Side-chain substitutions in a minibinder against a lipocalin-like protein

The site on this target, a lipocalin-like domain-containing protein from Actinomycetes, poses a problem of mixed chemistry. It consists mostly of strands, where threonines, a histidine and charged residues lie among nonpolar side chains and glycines. A binder must cover the nonpolar patches while accommodating the polar groups between them.

Target sequence: MTLTTDDLIGAWKLLTATAVFADGERRPEFGPDTAGYLSYSANGIVSAILGDMTRPVSGSSDPQRISREEQAAMAHGLIAYAGPYTVTADGTVIHHVDIALFTDWQGKPQRRHAQIAGNELRITGSPRTSSDGRTFHSELIWERLTP

Starting binder, a helical chain of 94 residues: SPEEALSEFAAAFDLLKRLTRASVSILGVMAEAANDGELRALAERYSRLDERLRAARRRGEGGREEAREVERQMREVERAFLEAGERAYERMLQ

In silico complex, binder last:
């Protein structure tokens, strides 16, 4: 069935984030310890934060007092963004990114193929290039958090 | 396809009408879906005004007057975009 805005509204907890390579290899996109939350509000805002839970901890109480190298290590392996979203009549979900950790995404649409089966949401992204030069796309499985 | 373009435009336009402040991404998506020169020019102007607004705000107190002026211009572009968007939508429905 064609996905609608009403199907998306709510909060979702990440179950898996898989990198699917062009040759068919599959591996955890952010390693074995990954967490995330995705929210679609009724008033049209999407928020997403997900990533590698093994990122370093500095022990500092103030993020502005750690080194730039520590800040970079804390950001590596994290995706964070928010903005409006729309759903087309054919069920494509567009995230209109306003704010993002990776600032190059700001002001740009991200088109996602999304499917819902019961309380699970499957989102696939467009092909990207990994750090080692291989082409892959993300497959994220989310579980609906009940009200 | 024309059906996909209309669908993207319509969904984005409906949300734009409800937003207090336009989204640079929404305006861009609408302009491309309509393949409309007036909308494209307005979306580009809005994007540049958004950059100017952020630059003015980074200057703090010294950029406050410029930020207010840029915000005024952005609201004018938003109104013009909505008007041009209605015309583009009507053409796409033909």
């Amino acid at each position: 069935m064609t996905l609608t805005t009403d199907d998306l509204i709510g909060a979702w907890k990440l179950l898996t984030a898989t990198a699917v390579f062009a040759d068919g290899e599959r591996r955890p996109e952010f390693g074995p310890d990954t967490a995330g939350y995705l929210s679609y509000s009724a008033n049209g805002i999407v928020s997403a934060i997900l990533g590698d839970m093994t990122r370093p901890v500095s022990g500092s109480s103030d993020p502005q007092r750690i080194s730039r190298e520590e800040q970079a290590a804390m950001a590596h392996g994290l995706i964070a963004y928010a903005g409006p979203y729309t759903v087309t009549a054919d069920g494509t979900v567009i995230h209109h990114v306003d704010i993002a950790l990776f600032t190059d995404w700001q002001g740009k649409p991200q088109r996602r193929h999304a499917q819902i089966a019961g309380n699970e949401l499957r989102i696939t992204g467009s092909p990207r290039t990994s750090s080692d030069g291989r082409t892959f796309h993300s497959e994220l499985i989310w579980e609906r958090l009940t009200p | 396809s024309p059906e996909e373009a209309l669908s993207e435009f319509a969904a984005a336009f409906d949300l734009l009408k409800r937003l207090t402040r336009a989204s640079v991404s929404i305006l861009g998506v609408m302009a491309e879906a309509a393949n409309d020169g007036e909308l494209r020019a307005l979306a580009e102007r809005y994007s540049r005004l958004d950059e100017r607004l952020r630059a003015a705000r980074r200057r703090g107190e010294g950029g406050r007057e410029e930020a207010r002026e840029v915000e005024r211009q952005m609201r004018e572009v938003e109104r013009a975009f909505l008007e041009a968007g209605e015309r583009a939508y009507e053409r796409m429905l033909q």

All structures and outcomes here are computed, with rankings drawn from predicted interfaces and not from measurements. Each candidate is built from and compared with the parent, the best design so far.

1. Ser25 to Arg, in the binder's second helix, ranks far worse. The parent's serine hydrogen-bonds to target His96 and lies against both it and Lys108, whereas the candidate has no reliably modelled binding position. A long, positive side chain may be hard to fit beside that lysine.

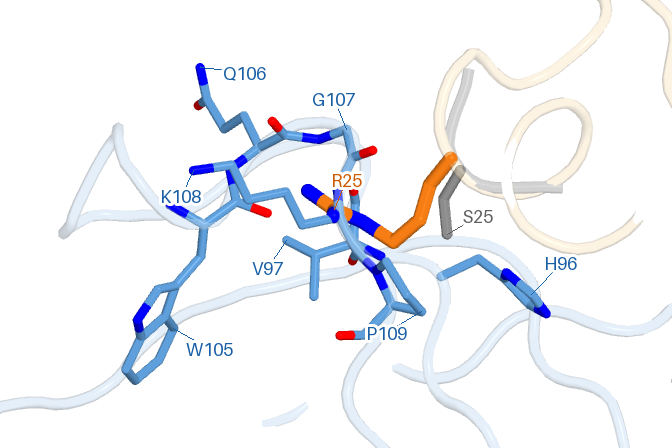
Ser25 to Arg, overlaid on the parent's pose near target His96 and Lys108, with the old side chain gray, the new one orange and target residues blue. Each close-up shows one of several predicted models, with close polar atoms joined by dashes; the text follows the consensus of the predictions, so the two can differ.

2. Ser25 to Leu also ranks far worse, and its placement on the target is uncertain. Leucine is uncharged, so charge alone is unlikely to explain both results. Like arginine, it adds bulk and removes a hydroxyl beside target His96.

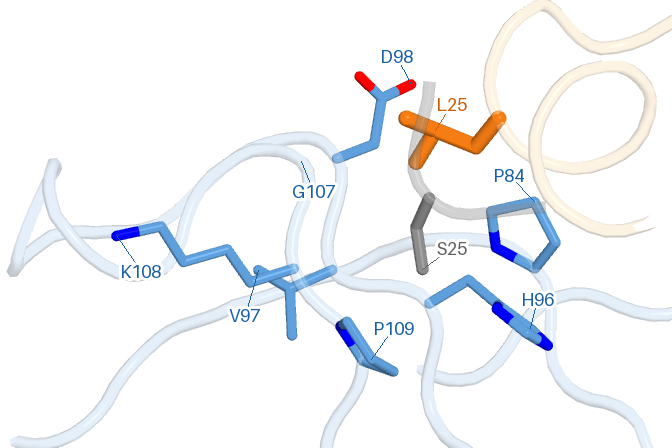
Ser25 to Leu, with target His96, Gly107 and Lys108.

3. With Ala11 to Leu, in the first helix, the candidate ranks far worse. Alanine rests against target Thr86, but leucine yields no dependable model of the complex. The helix may approach the strand too closely to admit more than a methyl group.

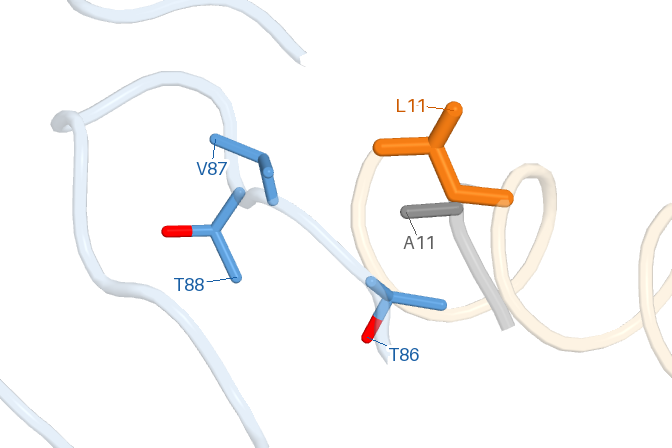
Ala11 to Leu, with target Thr86, Val87 and Thr88.

4. Ser25 to Tyr ranks far worse, leaving the binder without a well-defined position. Tyrosine has a hydroxyl, but carries it beyond a rigid ring, probably too far out to reproduce serine's fit against target His96.

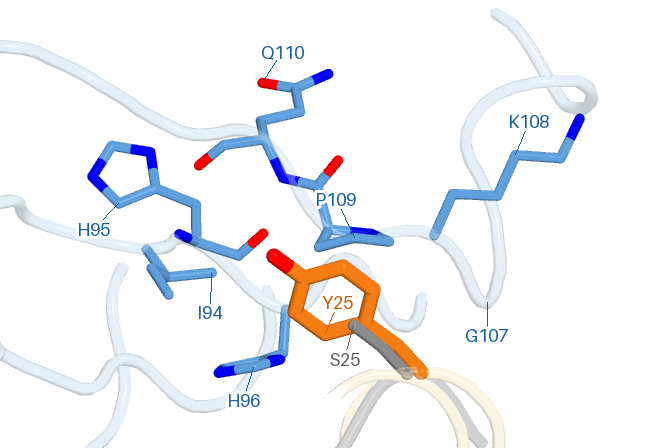
Ser25 to Tyr, overlaid on the parent's pose near target His96, Lys108 and Pro109.

5. The candidate carrying Ala12 to Leu ranks far worse. This first-helix alanine only grazes target Thr86, yet the leucine version cannot be placed with confidence. So light a contact does little to explain the result, and need not imply spare room.

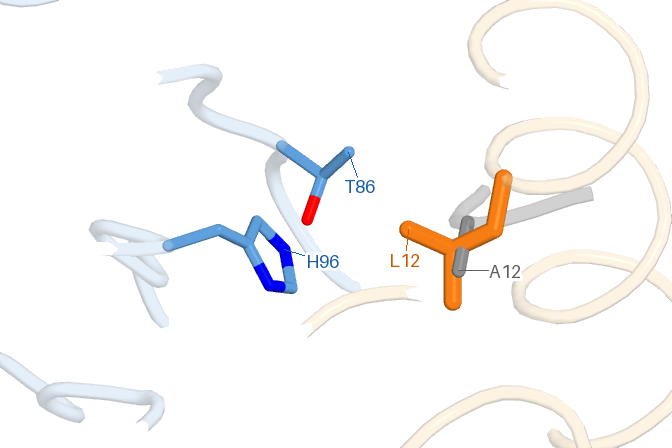
Ala12 to Leu, with target Thr86 and His96.

6. Together, Ser7 to Asn and Thr20 to Pro rank better, and the candidate becomes the parent. In the first helix, serine's hydrogen bond to the backbone of target Ala89 gives way to asparagine's faint contact with Thr88, Ala89 and Asp90. Position 20, in the following loop, makes no lasting target contact before or after, but neighboring Leu19 now meets target Pro84. Proline may stiffen the loop helpfully, although the effects of the substitutions cannot be separated.

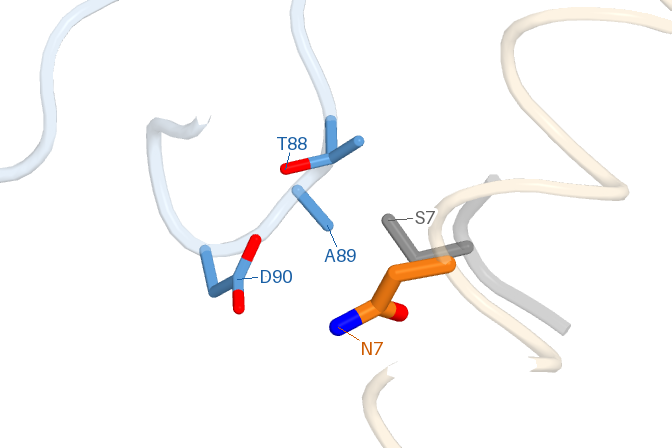
Ser7 to Asn, with target Thr88, Ala89 and Asp90.

7. Ser25 to Ile ranks far worse. In this parent, serine hydrogen-bonds to target His96, and its backbone bonds to that of Gly107. Isoleucine lies against His96 and Asp98, without those bonds or the Lys108 contact. Binder Leu19 also leaves target Pro84, and binder Val24 leaves Gly107, suggesting that the branched side chain displaces the binder. Relief of the like-charge approach between binder Glu4 and target Asp90 evidently does not compensate.

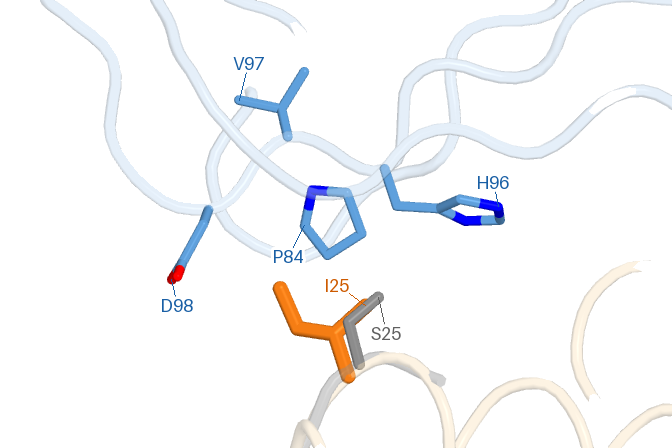
Ser25 to Ile, with the parent overlaid on the new pose near target Pro84, His96 and Asp98.

8. Combining Ala12 to Trp with Val29 to Ile produces a candidate that ranks far worse and has no trustworthy docked arrangement. In the parent, Ala12 brushes target Thr86, while Val29, in the second helix, sits against His96 and Pro109. Both substitutions add volume. The earlier leucine result casts suspicion on position 12, but neither change is isolated here.

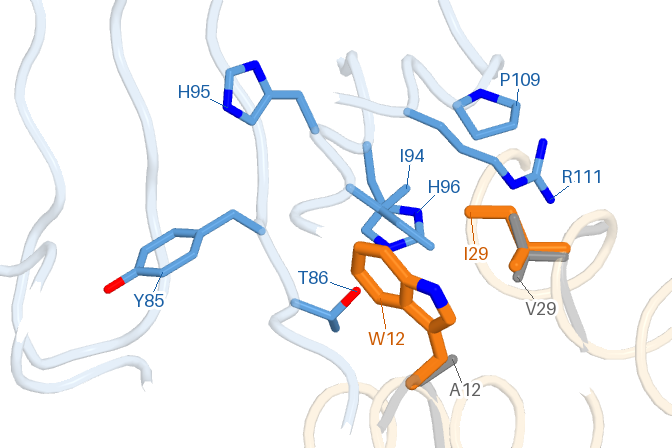
Ala12 to Trp and Val29 to Ile, overlaid on the parent's pose near target Thr86, His96 and Pro109.

9. Val24 to Ile, in the second helix, ranks better and is carried forward. Both side chains contact target Gly107, so the gain involves no new partner. Glycine leaves its backbone exposed, and isoleucine's extra carbon may cover it more completely.

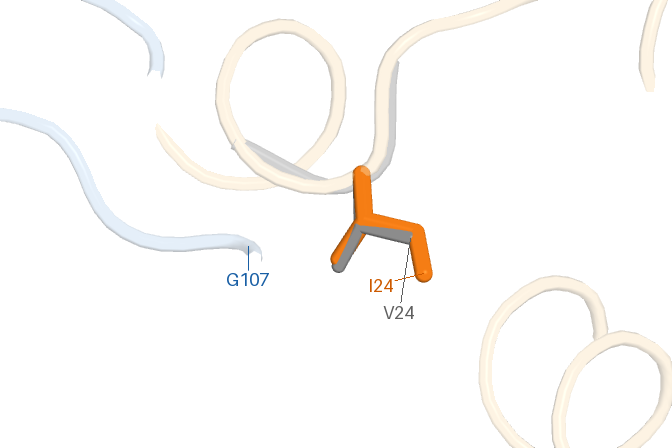
Val24 to Ile, with target Gly107.

10. Ser25 to Thr ranks far worse, with no reliable model of the bound state. The parent's serine is surrounded by target His96, Gly107, Lys108 and Pro109. Threonine keeps the hydroxyl and adds only a methyl group, which points to space as the main constraint.

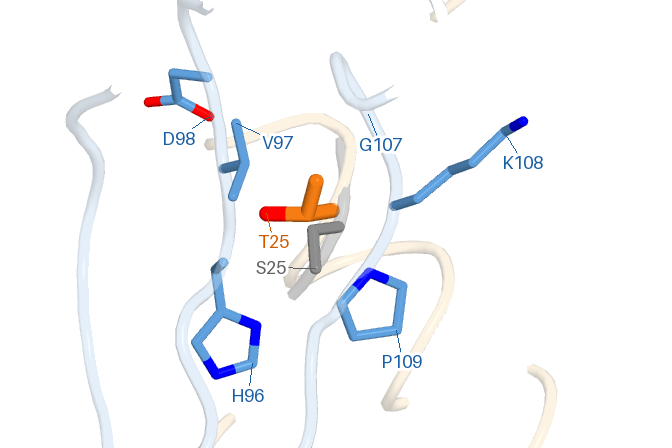
Ser25 to Thr, with target His96, Gly107, Lys108 and Pro109.

11. For Ser25 to Pro, the candidate ranks far worse and its binding position is unresolved. Proline's ring is bulkier than serine and removes both the hydroxyl and the backbone NH. It probably suits neither the hydrogen bond to target His96 nor the backbone pairing with Gly107.

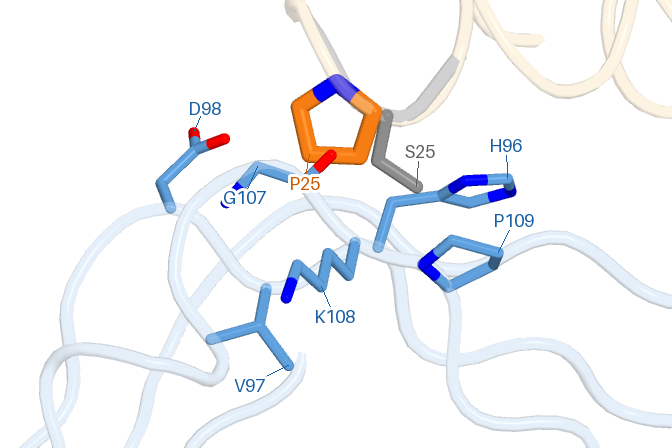
Ser25 to Pro, overlaid on the parent's pose near target His96 and Gly107.

12. Asn7 to Gln ranks far worse. Asparagine skims target Thr88, Ala89 and Asp90, whereas glutamine settles against Thr88 alone. The amide is retained, so the added length may be unsuitable beside this target loop, though the contacts do not account for so large a drop.

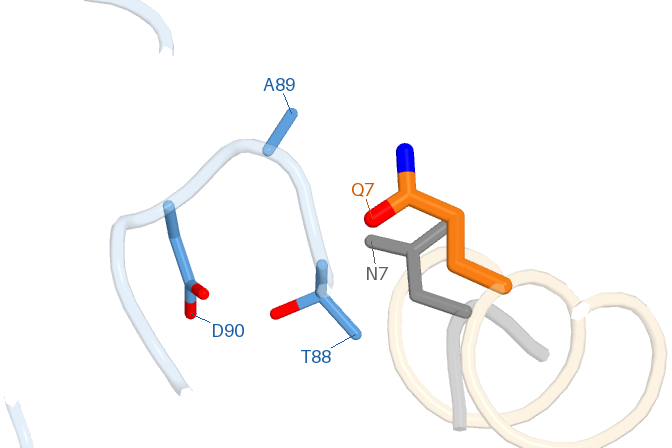
Asn7 to Gln, with target Thr88, Ala89 and Asp90.

13. Leu15 to Met, in the first helix, ranks better and gives the new parent. Methionine keeps leucine's contacts with target Pro84 and Thr86 and also reaches Gly44. Its flexible, unbranched side chain plausibly extends the nonpolar coverage without crowding the strands.

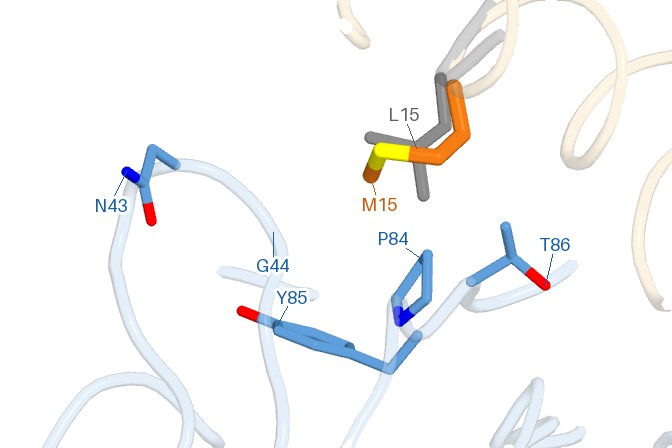
Leu15 to Met, with target Gly44, Pro84 and Thr86.

14. The pairing of Asn7 to Arg with Ile26 to Leu ranks far worse. Arginine replaces asparagine's light contacts by lying against target Thr88 and forming a salt bridge with Asp90. In the second helix, leucine touches target Pro84 and His96, as isoleucine does. Length at position 7 or altered branching at 26 could be responsible, and the salt bridge is not enough to offset the cost.

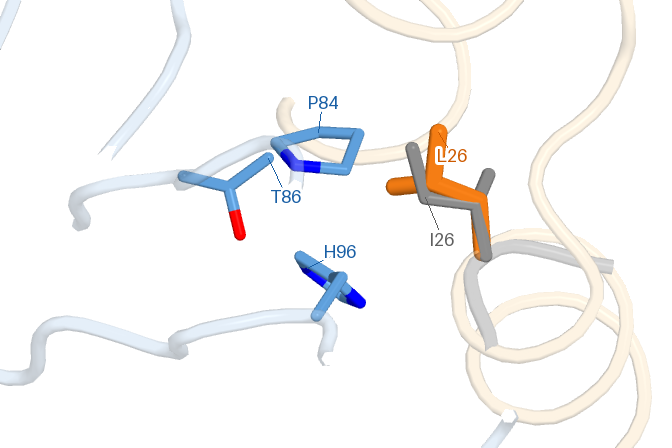
Ile26 to Leu, with target Pro84, Thr86 and His96.

15. Ser25 to Met ranks far worse, and no convincing complex emerges. Even a flexible side chain appears unable to replace serine against target His96, Gly107 and Lys108. Every replacement tried here is larger than serine, consistent with a tightly confined position.

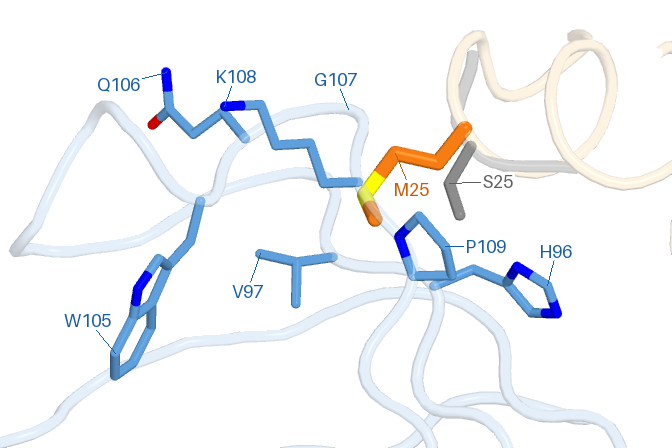
Ser25 to Met, overlaid on the parent's pose near target His96, Gly107 and Lys108.

16. With Ala11 to Arg, the design ranks far worse. Alanine's contacts with target Thr86 and Thr88 are exchanged for contact with Val87 and a hydrogen bond to its backbone. Binder Asn7 also gains a bond to the backbone of target Ala89. As with leucine, the likely cost is disruption of the close fit that alanine allows, which the new bonds do not repay.

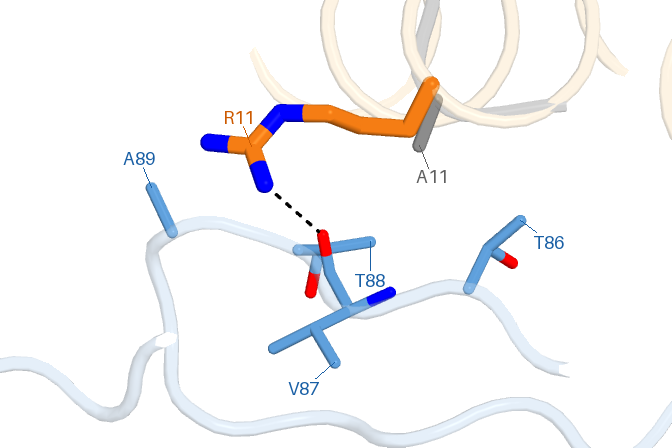
Ala11 to Arg, with target Thr86, Val87 and Thr88.

17. Glu4 to Arg, early in the first helix, ranks about the same, so the parent is retained. Glutamate only glances off target Asp90, and arginine finds no steady partner, while binder Ser23 loses contact with target Pro84. Charge reversal probably matters little this far out on the rim.

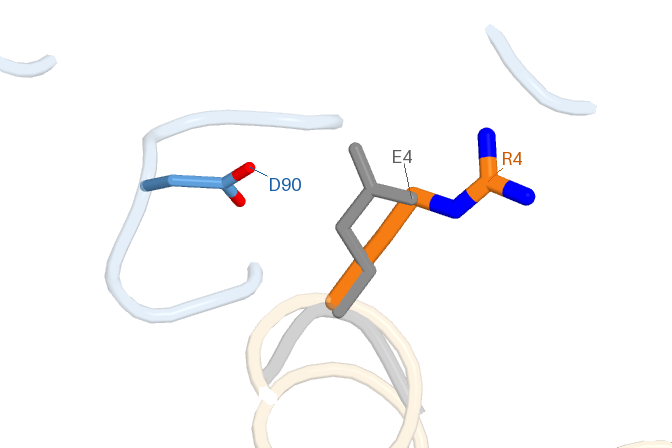
Glu4 to Arg, with target Asp90.

The best design overall is candidate 13, which carries Ser7 to Asn, Leu15 to Met, Thr20 to Pro and Val24 to Ile. It ranks far better than the starting binder, and its interface is predicted with confidence.

Final sequence: SPEEALNEFAAAFDMLKRLPRASISILGVMAEAANDGELRALAERYSRLDERLRAARRRGEGGREEAREVERQMREVERAFLEAGERAYERMLQ

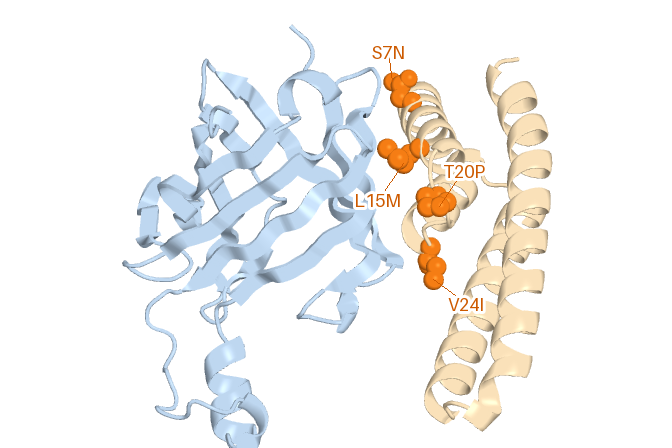
The final complex, with the target pale blue, the binder pale orange and side chains that differ from the start as orange spheres.

For this target, the predictions favor small residues where the helices appear to approach most closely. These are binder Ser25, hydrogen-bonded to target His96 and paired with the Gly107 backbone, and Ala11, against target Thr86 and Thr88. Alanine is also preferred at position 12.

Around them, the models favor medium-sized nonpolar side chains: Met15 across target Gly44, Pro84 and Thr86, and Ile24 on Gly107. Binder Leu19, Ile26 and Val29 extend this coverage over target Pro84, His96 and Pro109. Binder Glu8 forms a salt bridge with target Arg111, and binder Ser23 hydrogen-bonds to target Asp98, though none of these five positions is varied alone. Asn7 and Pro20 are supported as a pair.

The predictions argue against enlarging positions 11, 12 or 25, even by a methyl group at 25, and against lengthening Asn7. A new hydrogen bond or salt bridge is not, by itself, a reason to expect tighter binding.